The nanobody covered a largely flat surface on a DUF1987 domain-containing protein from Sulfurimonas sp., made up of the C-terminal strand, the strands beside it, nearby loops and part of a helix. All structures and binding effects described here were computational predictions, with no experimental measurements behind them.

Target sequence: MKNLNIQSSLDSPKVVLDYEKAFIEIEGKSYPGDTFAFYQPIIEWLKEYFSEDFIKSTTLNLKLQYFNSATAQTLYGIFDILKDSKCKDLKINWYYLKEDETSYEDFEDISDEFPSLDIVPISY

Starting nanobody: EVQLVESGGGQVETGGSLRLSCQASGSIDDLQVMAWFRQRPGKEREFVATINIQGDAVTYGSSVKGRFTISRDNAKSTVYLQMNSLKPEDTAVYYCYADGYTPSSWGQGTQVTVSS

Backbone model:
Amino acid sequence: MKNLNIQSSLDSPKVVLDYEKAFIEIEGKSYPGDTFAFYQPIIEWLKEYFSEDFIKSTTLNLKLQYFNSATAQTLYGIFDILKDSKCKDLKINWYYLKEDETSYEDFEDISDEFPSLDIVPISY
Amino acid sequence: EVQLVESGGGQVETGGSLRLSCQASGSIDDLQVMAWFRQRPGKEREFVATINIQGDAVTYGSSVKGRFTISRDNAKSTVYLQMNSLKPEDTAVYYCYADGYTPSSWGQGTQVTVSS
Repeated sequence: MKNLNIQSSLDSPKVVLDYEKAFIEIEGKSYPGDTFAFYQPIIEWLKEYFSEDFIKSTTLNLKLQYFNSATAQTLYGIFDILKDSKCKDLKINWYYLKEDETSYEDFEDISDEFPSLDIVPISY
Repeated sequence: EVQLVESGGGQVETGGSLRLSCQASGSIDDLQVMAWFRQRPGKEREFVATINIQGDAVTYGSSVKGRFTISRDNAKSTVYLQMNSLKPEDTAVYYCYADGYTPSSWGQGTQVTVSS
């Protein structure tokens, strides 16, 4: 399958979906005018990637400095894909600014909803 | 490849203290994050604390904040978890975790038992 890269814009994050390196990153601010349309190709890529029988060690970095409620709903959908995957070594990194209590609380809410996933909160 | 060896677990009374150590061996230059997780009886593994490679950013789980302190000694390639004011709900197997550009590594775990 092919890589999918999206450059950041005013209301949408940078997205890196790298099949060869098994590296996934979503970085920046996320409040696109049509959240479903922006994330649909990303969701389709993730479903295809995580449906394979043999998935190498994969890294997912979430570096969202801000996201709206529509993006939050999409993140829960992404975590559903991760929860159901057969990836044996899945590294999920939640990056948040040290003073961003809201982002840390979002991490806790997601961790409580997906307790089978090992999510690593990393302040910076 | 990085291998992790935990030590310092044991039995302690409520209110007591323990210090866990995790020594990393192999190529540690590729490490970005080290962390402690724990698995309480009958529960999923949960986050306890993280420290970045520089040692200047740390994160704690809400249930341990103020009681536990993560630190590292780069000269010894070792990460520590100082556990104070221990409670029975802290009883768990504690796992060291390392992540970087190489595949992630988990330690074998060390048992901590806090008696009432």

Residues are numbered sequentially along each chain, rather than by an antibody scheme. At the start, binder V33, F37, F47 and Y97 lay over a hydrophobic stretch of the target, V120, P121 and I122. To one side, binder T59, Y60 and S62 met target Y96, Y104 and E108. To the other, CDR3 reached target D89 and K91, while binder R45 formed a salt bridge with target D118. Each variant was made from, and compared with, the best design up to that point, called the working design.

## Variant 1: V33L

V33L, in CDR1, sharply decreased predicted affinity. The valine had rested against target I122, whereas with leucine the complex could not be modelled reliably. Both side chains are hydrophobic, so the likely problem was shape: leucine reaches farther and branches one carbon later. The starting nanobody remained the working design.

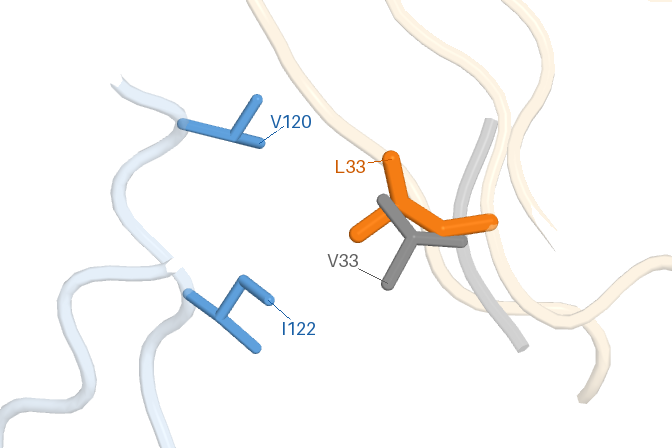
V33L beside target V120 and I122, with the old side chain in gray, the new one in orange and target residues in blue. Throughout, dashed lines are the polar contacts of just the one model drawn; the text goes by what most predictions agree on, which may be fewer bonds.

## Variant 2: Y101P and T102L

With Y101P and T102L in CDR3, predicted binding was stronger. Y101 had made no consistent contact, and T102 had only grazed target K91. Now P101 brushed K91, L102 leaned against target S57, and binder S104 gained a backbone hydrogen bond to target D89. Proline may have stiffened the loop while leucine added packing, but their contributions could not be separated. Both were carried forward.

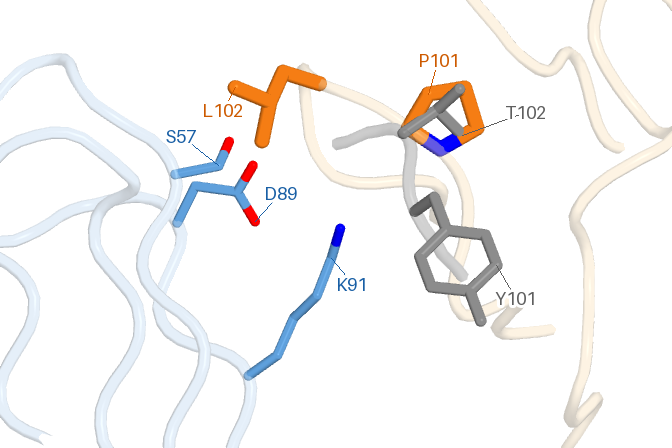
Y101P and T102L near target S57, D89 and K91, with the old binder laid onto the new pose.

## Variant 3: P103S and S104R

The CDR3 pair P103S and S104R ranked much lower. Binder position 103 lost its light contact with target S57 and D89, and L102 also left S57. R104 traded serine's hydrogen bonds to D89 for a salt bridge, lay against target K91 and hydrogen-bonded to the backbone of target L90. New CDR2 contacts with target I122 and S123 did not compensate. Removing the proline and enlarging its neighbor may have unsettled the loop, and neither mutation was kept.

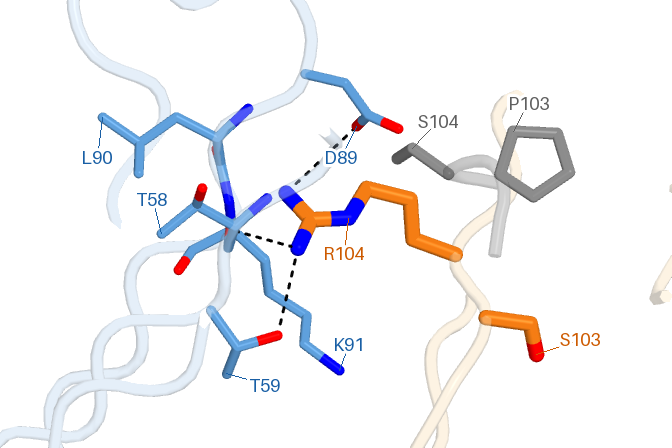
P103S and S104R near target D89, L90 and K91, with the old binder laid onto the new pose.

## Variant 4: S104R

S104R alone decreased predicted affinity. Arginine again formed a salt bridge with target D89 and lay against K91, but serine's side-chain and backbone hydrogen bonds to D89 were gone. An exposed salt bridge may have been a poor exchange for those close bonds, especially beside a positive lysine. The milder loss suggested that P103S had added to the damage in variant 3. Serine stayed.

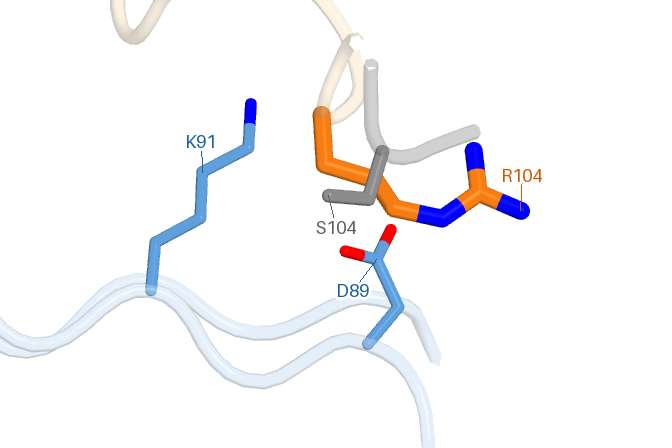
S104R beside target D89 and K91.

## Variant 5: G55N

G55N, in CDR2, increased predicted affinity. Glycine had made no lasting contact, and asparagine only skimmed target S123 and Y124. More changed nearby: binder N52 settled against target I122 and hydrogen-bonded to the S123 backbone, and binder V33 reached target V120. The benefit may therefore have been indirect, through better seating of the loop along the terminal strand. N55 joined the working design.

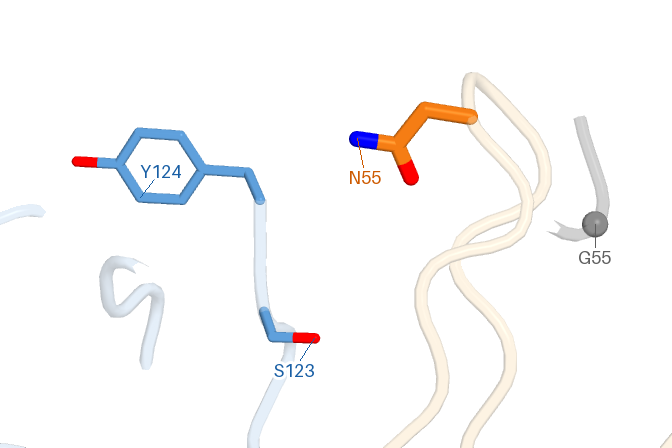
G55N near target S123 and Y124, with the old binder laid onto the new pose.

## Variant 6: D29S

Predicted binding was essentially unchanged by D29S in CDR1. Neither aspartate nor serine engaged the target consistently, so removing the charge had little to act on. The mutation was not adopted.

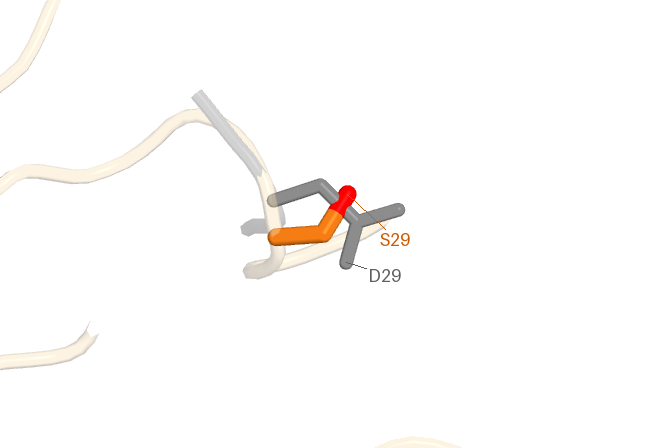
D29S, with no target residue close enough to be drawn.

## Variant 7: T59R and S104I

Combining T59R in CDR2 with S104I in CDR3 made predicted binding far weaker. Binder T59 had hydrogen-bonded to target Y96 and S123 while nestling against Y96, Y104 and P121, and binder S104 had hydrogen-bonded to target D89. The variant had no dependable binding orientation. Both mutations removed a small hydroxyl-bearing side chain from the interface, so either could have been responsible, and both were dropped.

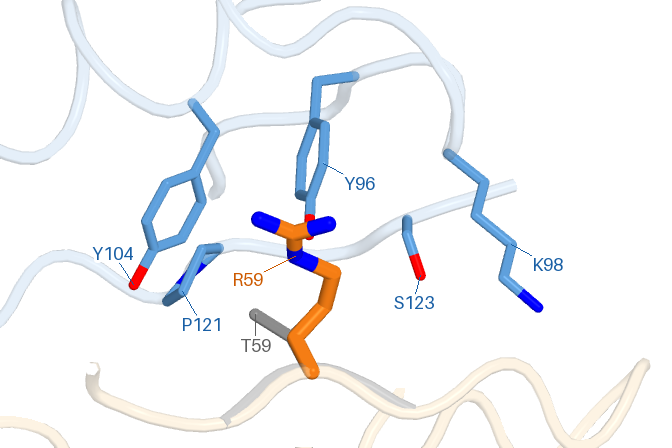
T59R among target Y96, Y104, P121 and S123, with the variant laid onto the earlier design's pose.

## Variant 8: T59W and D99F

T59W in CDR2, together with D99F in CDR3, also ranked far lower. No convincing complex emerged. Tryptophan may have been too large for threonine's niche, and phenylalanine could not reproduce the salt bridge between binder D99 and target K91. The blame could not be divided, and the working design stood.

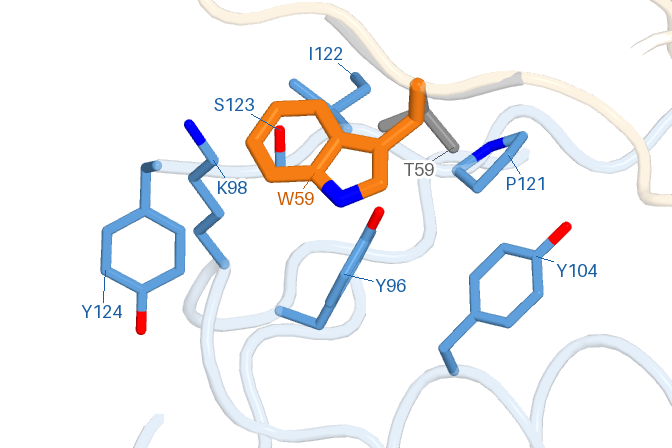
T59W among target Y96, Y104, P121 and S123, with the variant laid onto the earlier design's pose.

## Variant 9: A57Y

Predicted affinity increased with A57Y in CDR2. Alanine had reached only target S123, while tyrosine spread across K98, S123 and Y124. A ring of this size probably filled space that alanine had left open, lying against both the target tyrosine and the hydrocarbon part of the lysine. Y57 was carried forward.

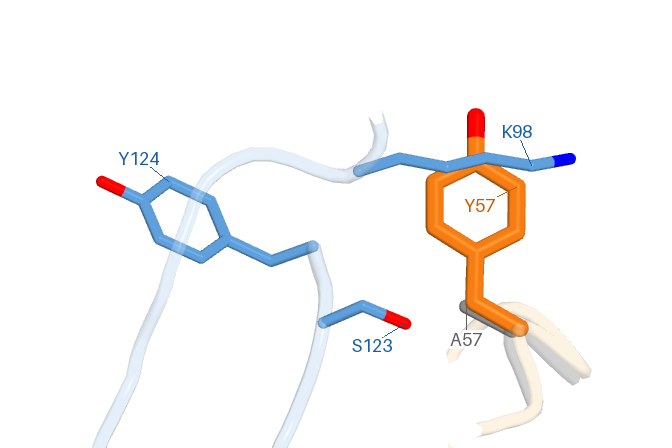
A57Y against target K98, S123 and Y124.

## Variant 10: N55L and Y57M

The CDR2 pair N55L and Y57M ranked about level with the working design. Leucine made firmer contact with target Y124 than asparagine had, methionine covered the same residues as tyrosine, and binder V58 gained a backbone hydrogen bond to target K98. A flexible nonpolar chain could apparently stand in for the ring, although opposing effects of the two mutations might have cancelled. Neither was kept.

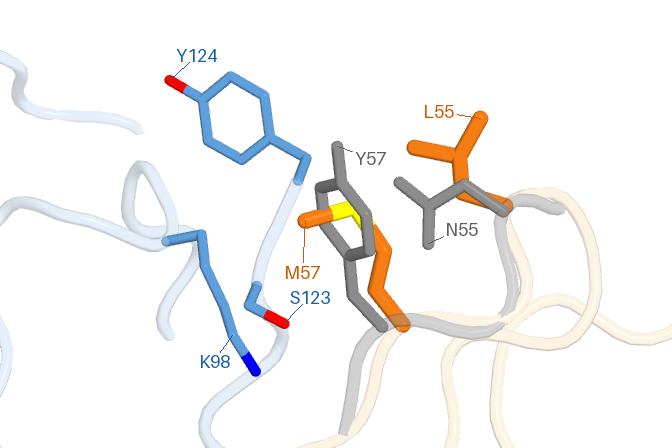
N55L and Y57M near target K98, S123 and Y124.

## Variant 11: Y57W

Y57W weakened predicted binding. Tryptophan retained contact with target K98 and Y124 but lost S123, suggesting that the wider ring system could not sit as close to the strand. Tyrosine stayed.

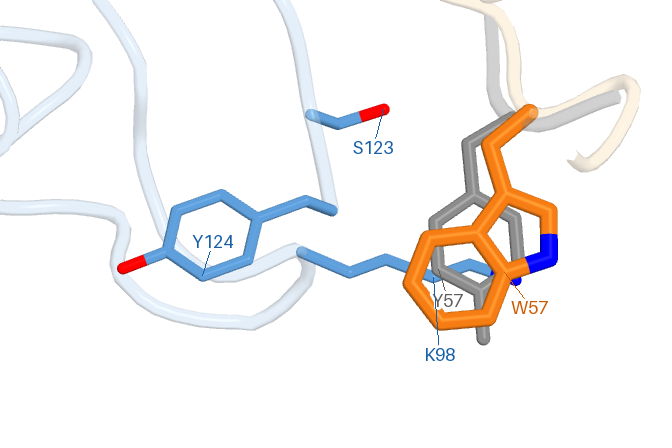
Y57W beside target K98, S123 and Y124.

## Variant 12: T59M

T59M on its own caused a large decrease in predicted affinity. Methionine still touched target Y96 and Y104, but the hydrogen bond to Y96 and the contact with P121 disappeared. This site seemed to need threonine's compact branch and hydroxyl, a reading consistent with the earlier arginine and tryptophan variants. T59 was retained.

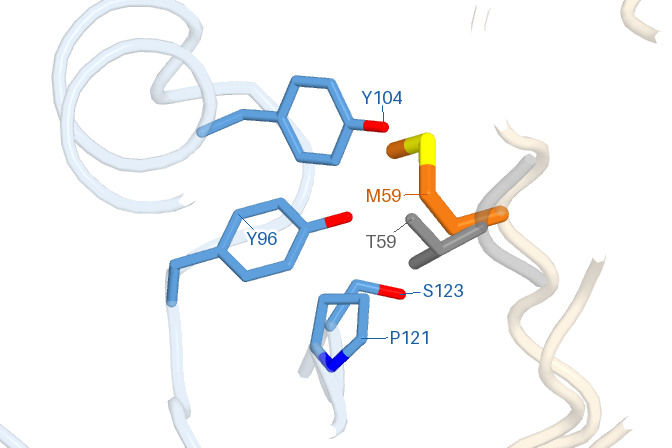
T59M among target Y96, Y104, P121 and S123.

## Variant 13: G100N

G100N, in CDR3, left predicted affinity about where it was. Glycine's backbone hydrogen bond to target K91 gave way to a glancing contact with the same residue. That bond was apparently dispensable, or its loss was offset in a way the contacts did not show. The working design kept glycine.

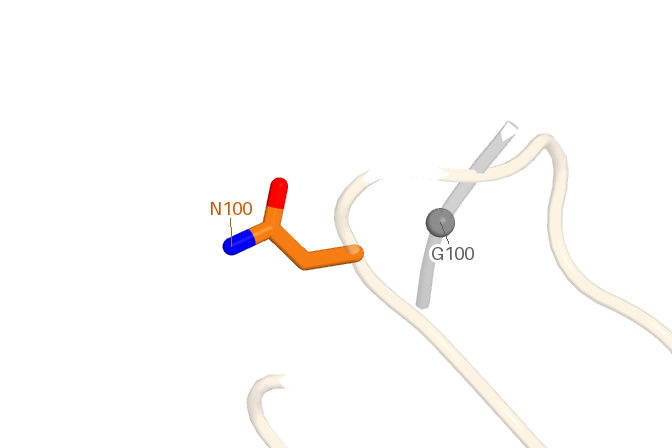
G100N, with no target residue close enough to be drawn.

## Variant 14: Y57R

With Y57R, predicted binding was weaker. Arginine still covered target K98, S123 and Y124 and even added a hydrogen bond to the Y124 backbone, so the contacts alone did not explain the result. Placing a positive charge beside K98 was one plausible cost. The mutation was set aside.

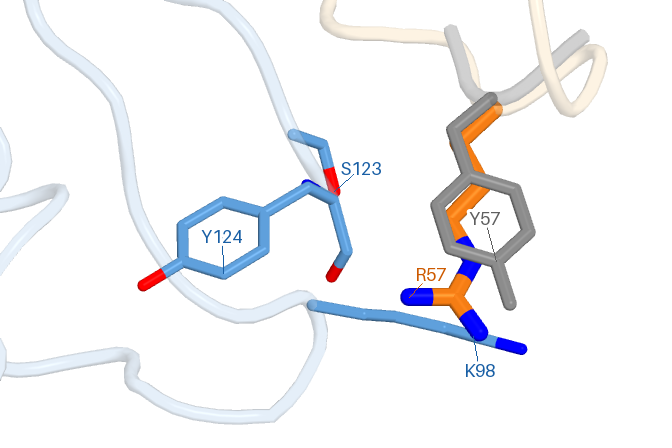
Y57R against target K98, S123 and Y124.

## Variant 15: N55Y and G100Y

Predicted affinity fell steeply with N55Y in CDR2 and G100Y in CDR3. Previously, N55 had skimmed target S123 and Y124 and G100 had hydrogen-bonded to target K91, but now the nanobody could not be placed with confidence. Either bulky ring might have crowded its surroundings or altered its loop. Neither was retained.

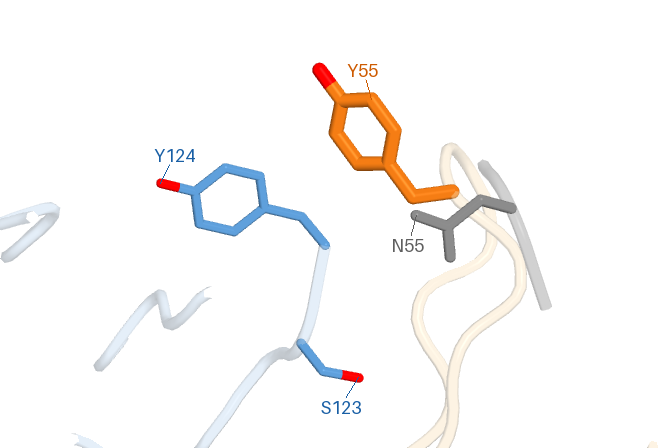
N55Y near target S123 and Y124, with the variant laid onto the earlier design's pose.

## Variant 16: N55R and Y97E

The variant carrying N55R in CDR2 and Y97E at the base of CDR3 ranked much lower. Its position on the target was uncertain. Binder Y97 had covered target V120, and a carboxylate would be a poor partner for that nonpolar side chain, but arginine at binder position 55 could also have contributed. Both mutations were discarded.

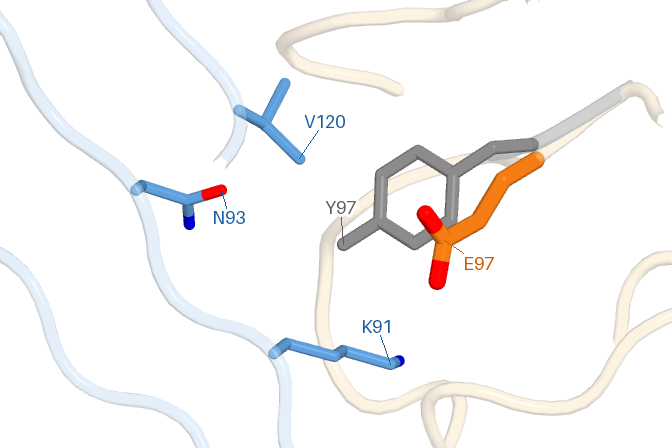
Y97E near target K91, N93 and V120, with the variant laid onto the earlier design's pose.

## Variant 17: N55F

N55F decreased predicted affinity. Phenylalanine lay against target Y124, replacing asparagine's light touch on both S123 and Y124. Since leucine had been tolerated here alongside Y57M, the rigid ring may have suited the loop less well, though the contacts gave no clear cause. Asparagine stayed.

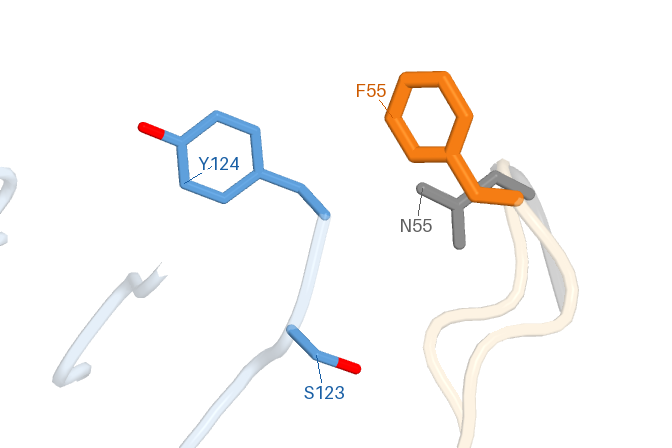
N55F beside target S123 and Y124.

## Variant 18: Y57F

Y57F made no appreciable difference to predicted binding. Phenylalanine covered target K98, S123 and Y124 just as tyrosine had, implying that the ring mattered more than the hydroxyl. The working design kept Y57.

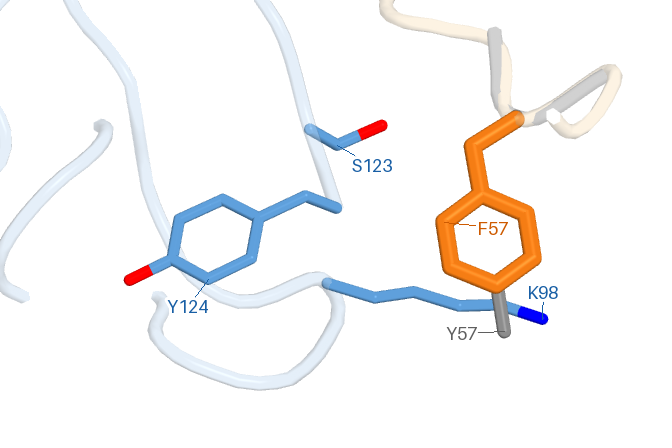
Y57F against target K98, S123 and Y124.

## The resulting design

The best design overall was variant 9, which carried G55N, A57Y, Y101P and T102L. Its predicted binding was far stronger than that of the starting nanobody, and its interface was modelled with confidence.

Final nanobody: EVQLVESGGGQVETGGSLRLSCQASGSIDDLQVMAWFRQRPGKEREFVATINIQNDYVTYGSSVKGRFTISRDNAKSTVYLQMNSLKPEDTAVYYCYADGPLPSSWGQGTQVTVSS

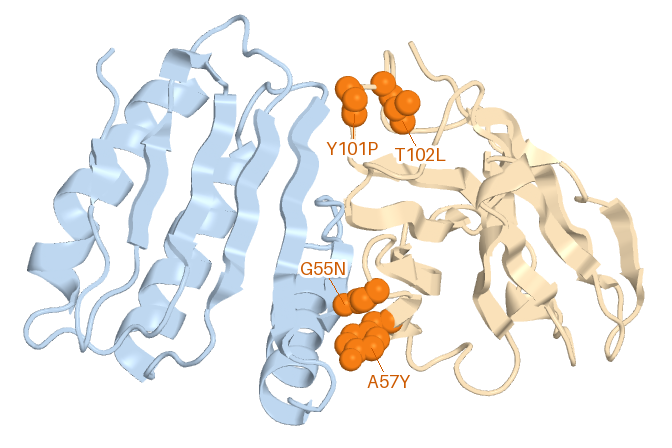
The whole final complex, with the target in pale blue, the binder in pale orange and side chains that differ from the start as orange spheres.

## What the predictions favored

The predictions favored close coverage of the target's terminal strand. Binder V33, F37, F47 and Y97 supplied hydrophobic surface for target V120 to I122, while binder T50 and N52 hydrogen-bonded to the strand's backbone. Around them, binder R45 paired with target D118, Y60 and S62 bonded to the target helix, and D99 ended up hydrogen-bonded to target N93. Most of these positions were never varied alone, so their roles were inferred from the models.

The clearest preferences were for compact side chains: valine at binder position 33, and threonine at 59, against target Y96, Y104 and P121. Position 57 favored an uncharged, medium-sized ring, tyrosine or phenylalanine, across target K98, S123 and Y124, with asparagine nearby at 55. In CDR3, the favored arrangement was P101 and L102 together, followed by P103 and a serine at 104 able to hydrogen-bond to target D89.

The changes to avoid were longer side chains at binder positions 33 and 59, tryptophan or arginine at 57, an aromatic ring at 55 and arginine at 104. An added salt bridge or hydrogen bond did not by itself strengthen predicted binding, and fit to the surrounding surface appeared to matter more.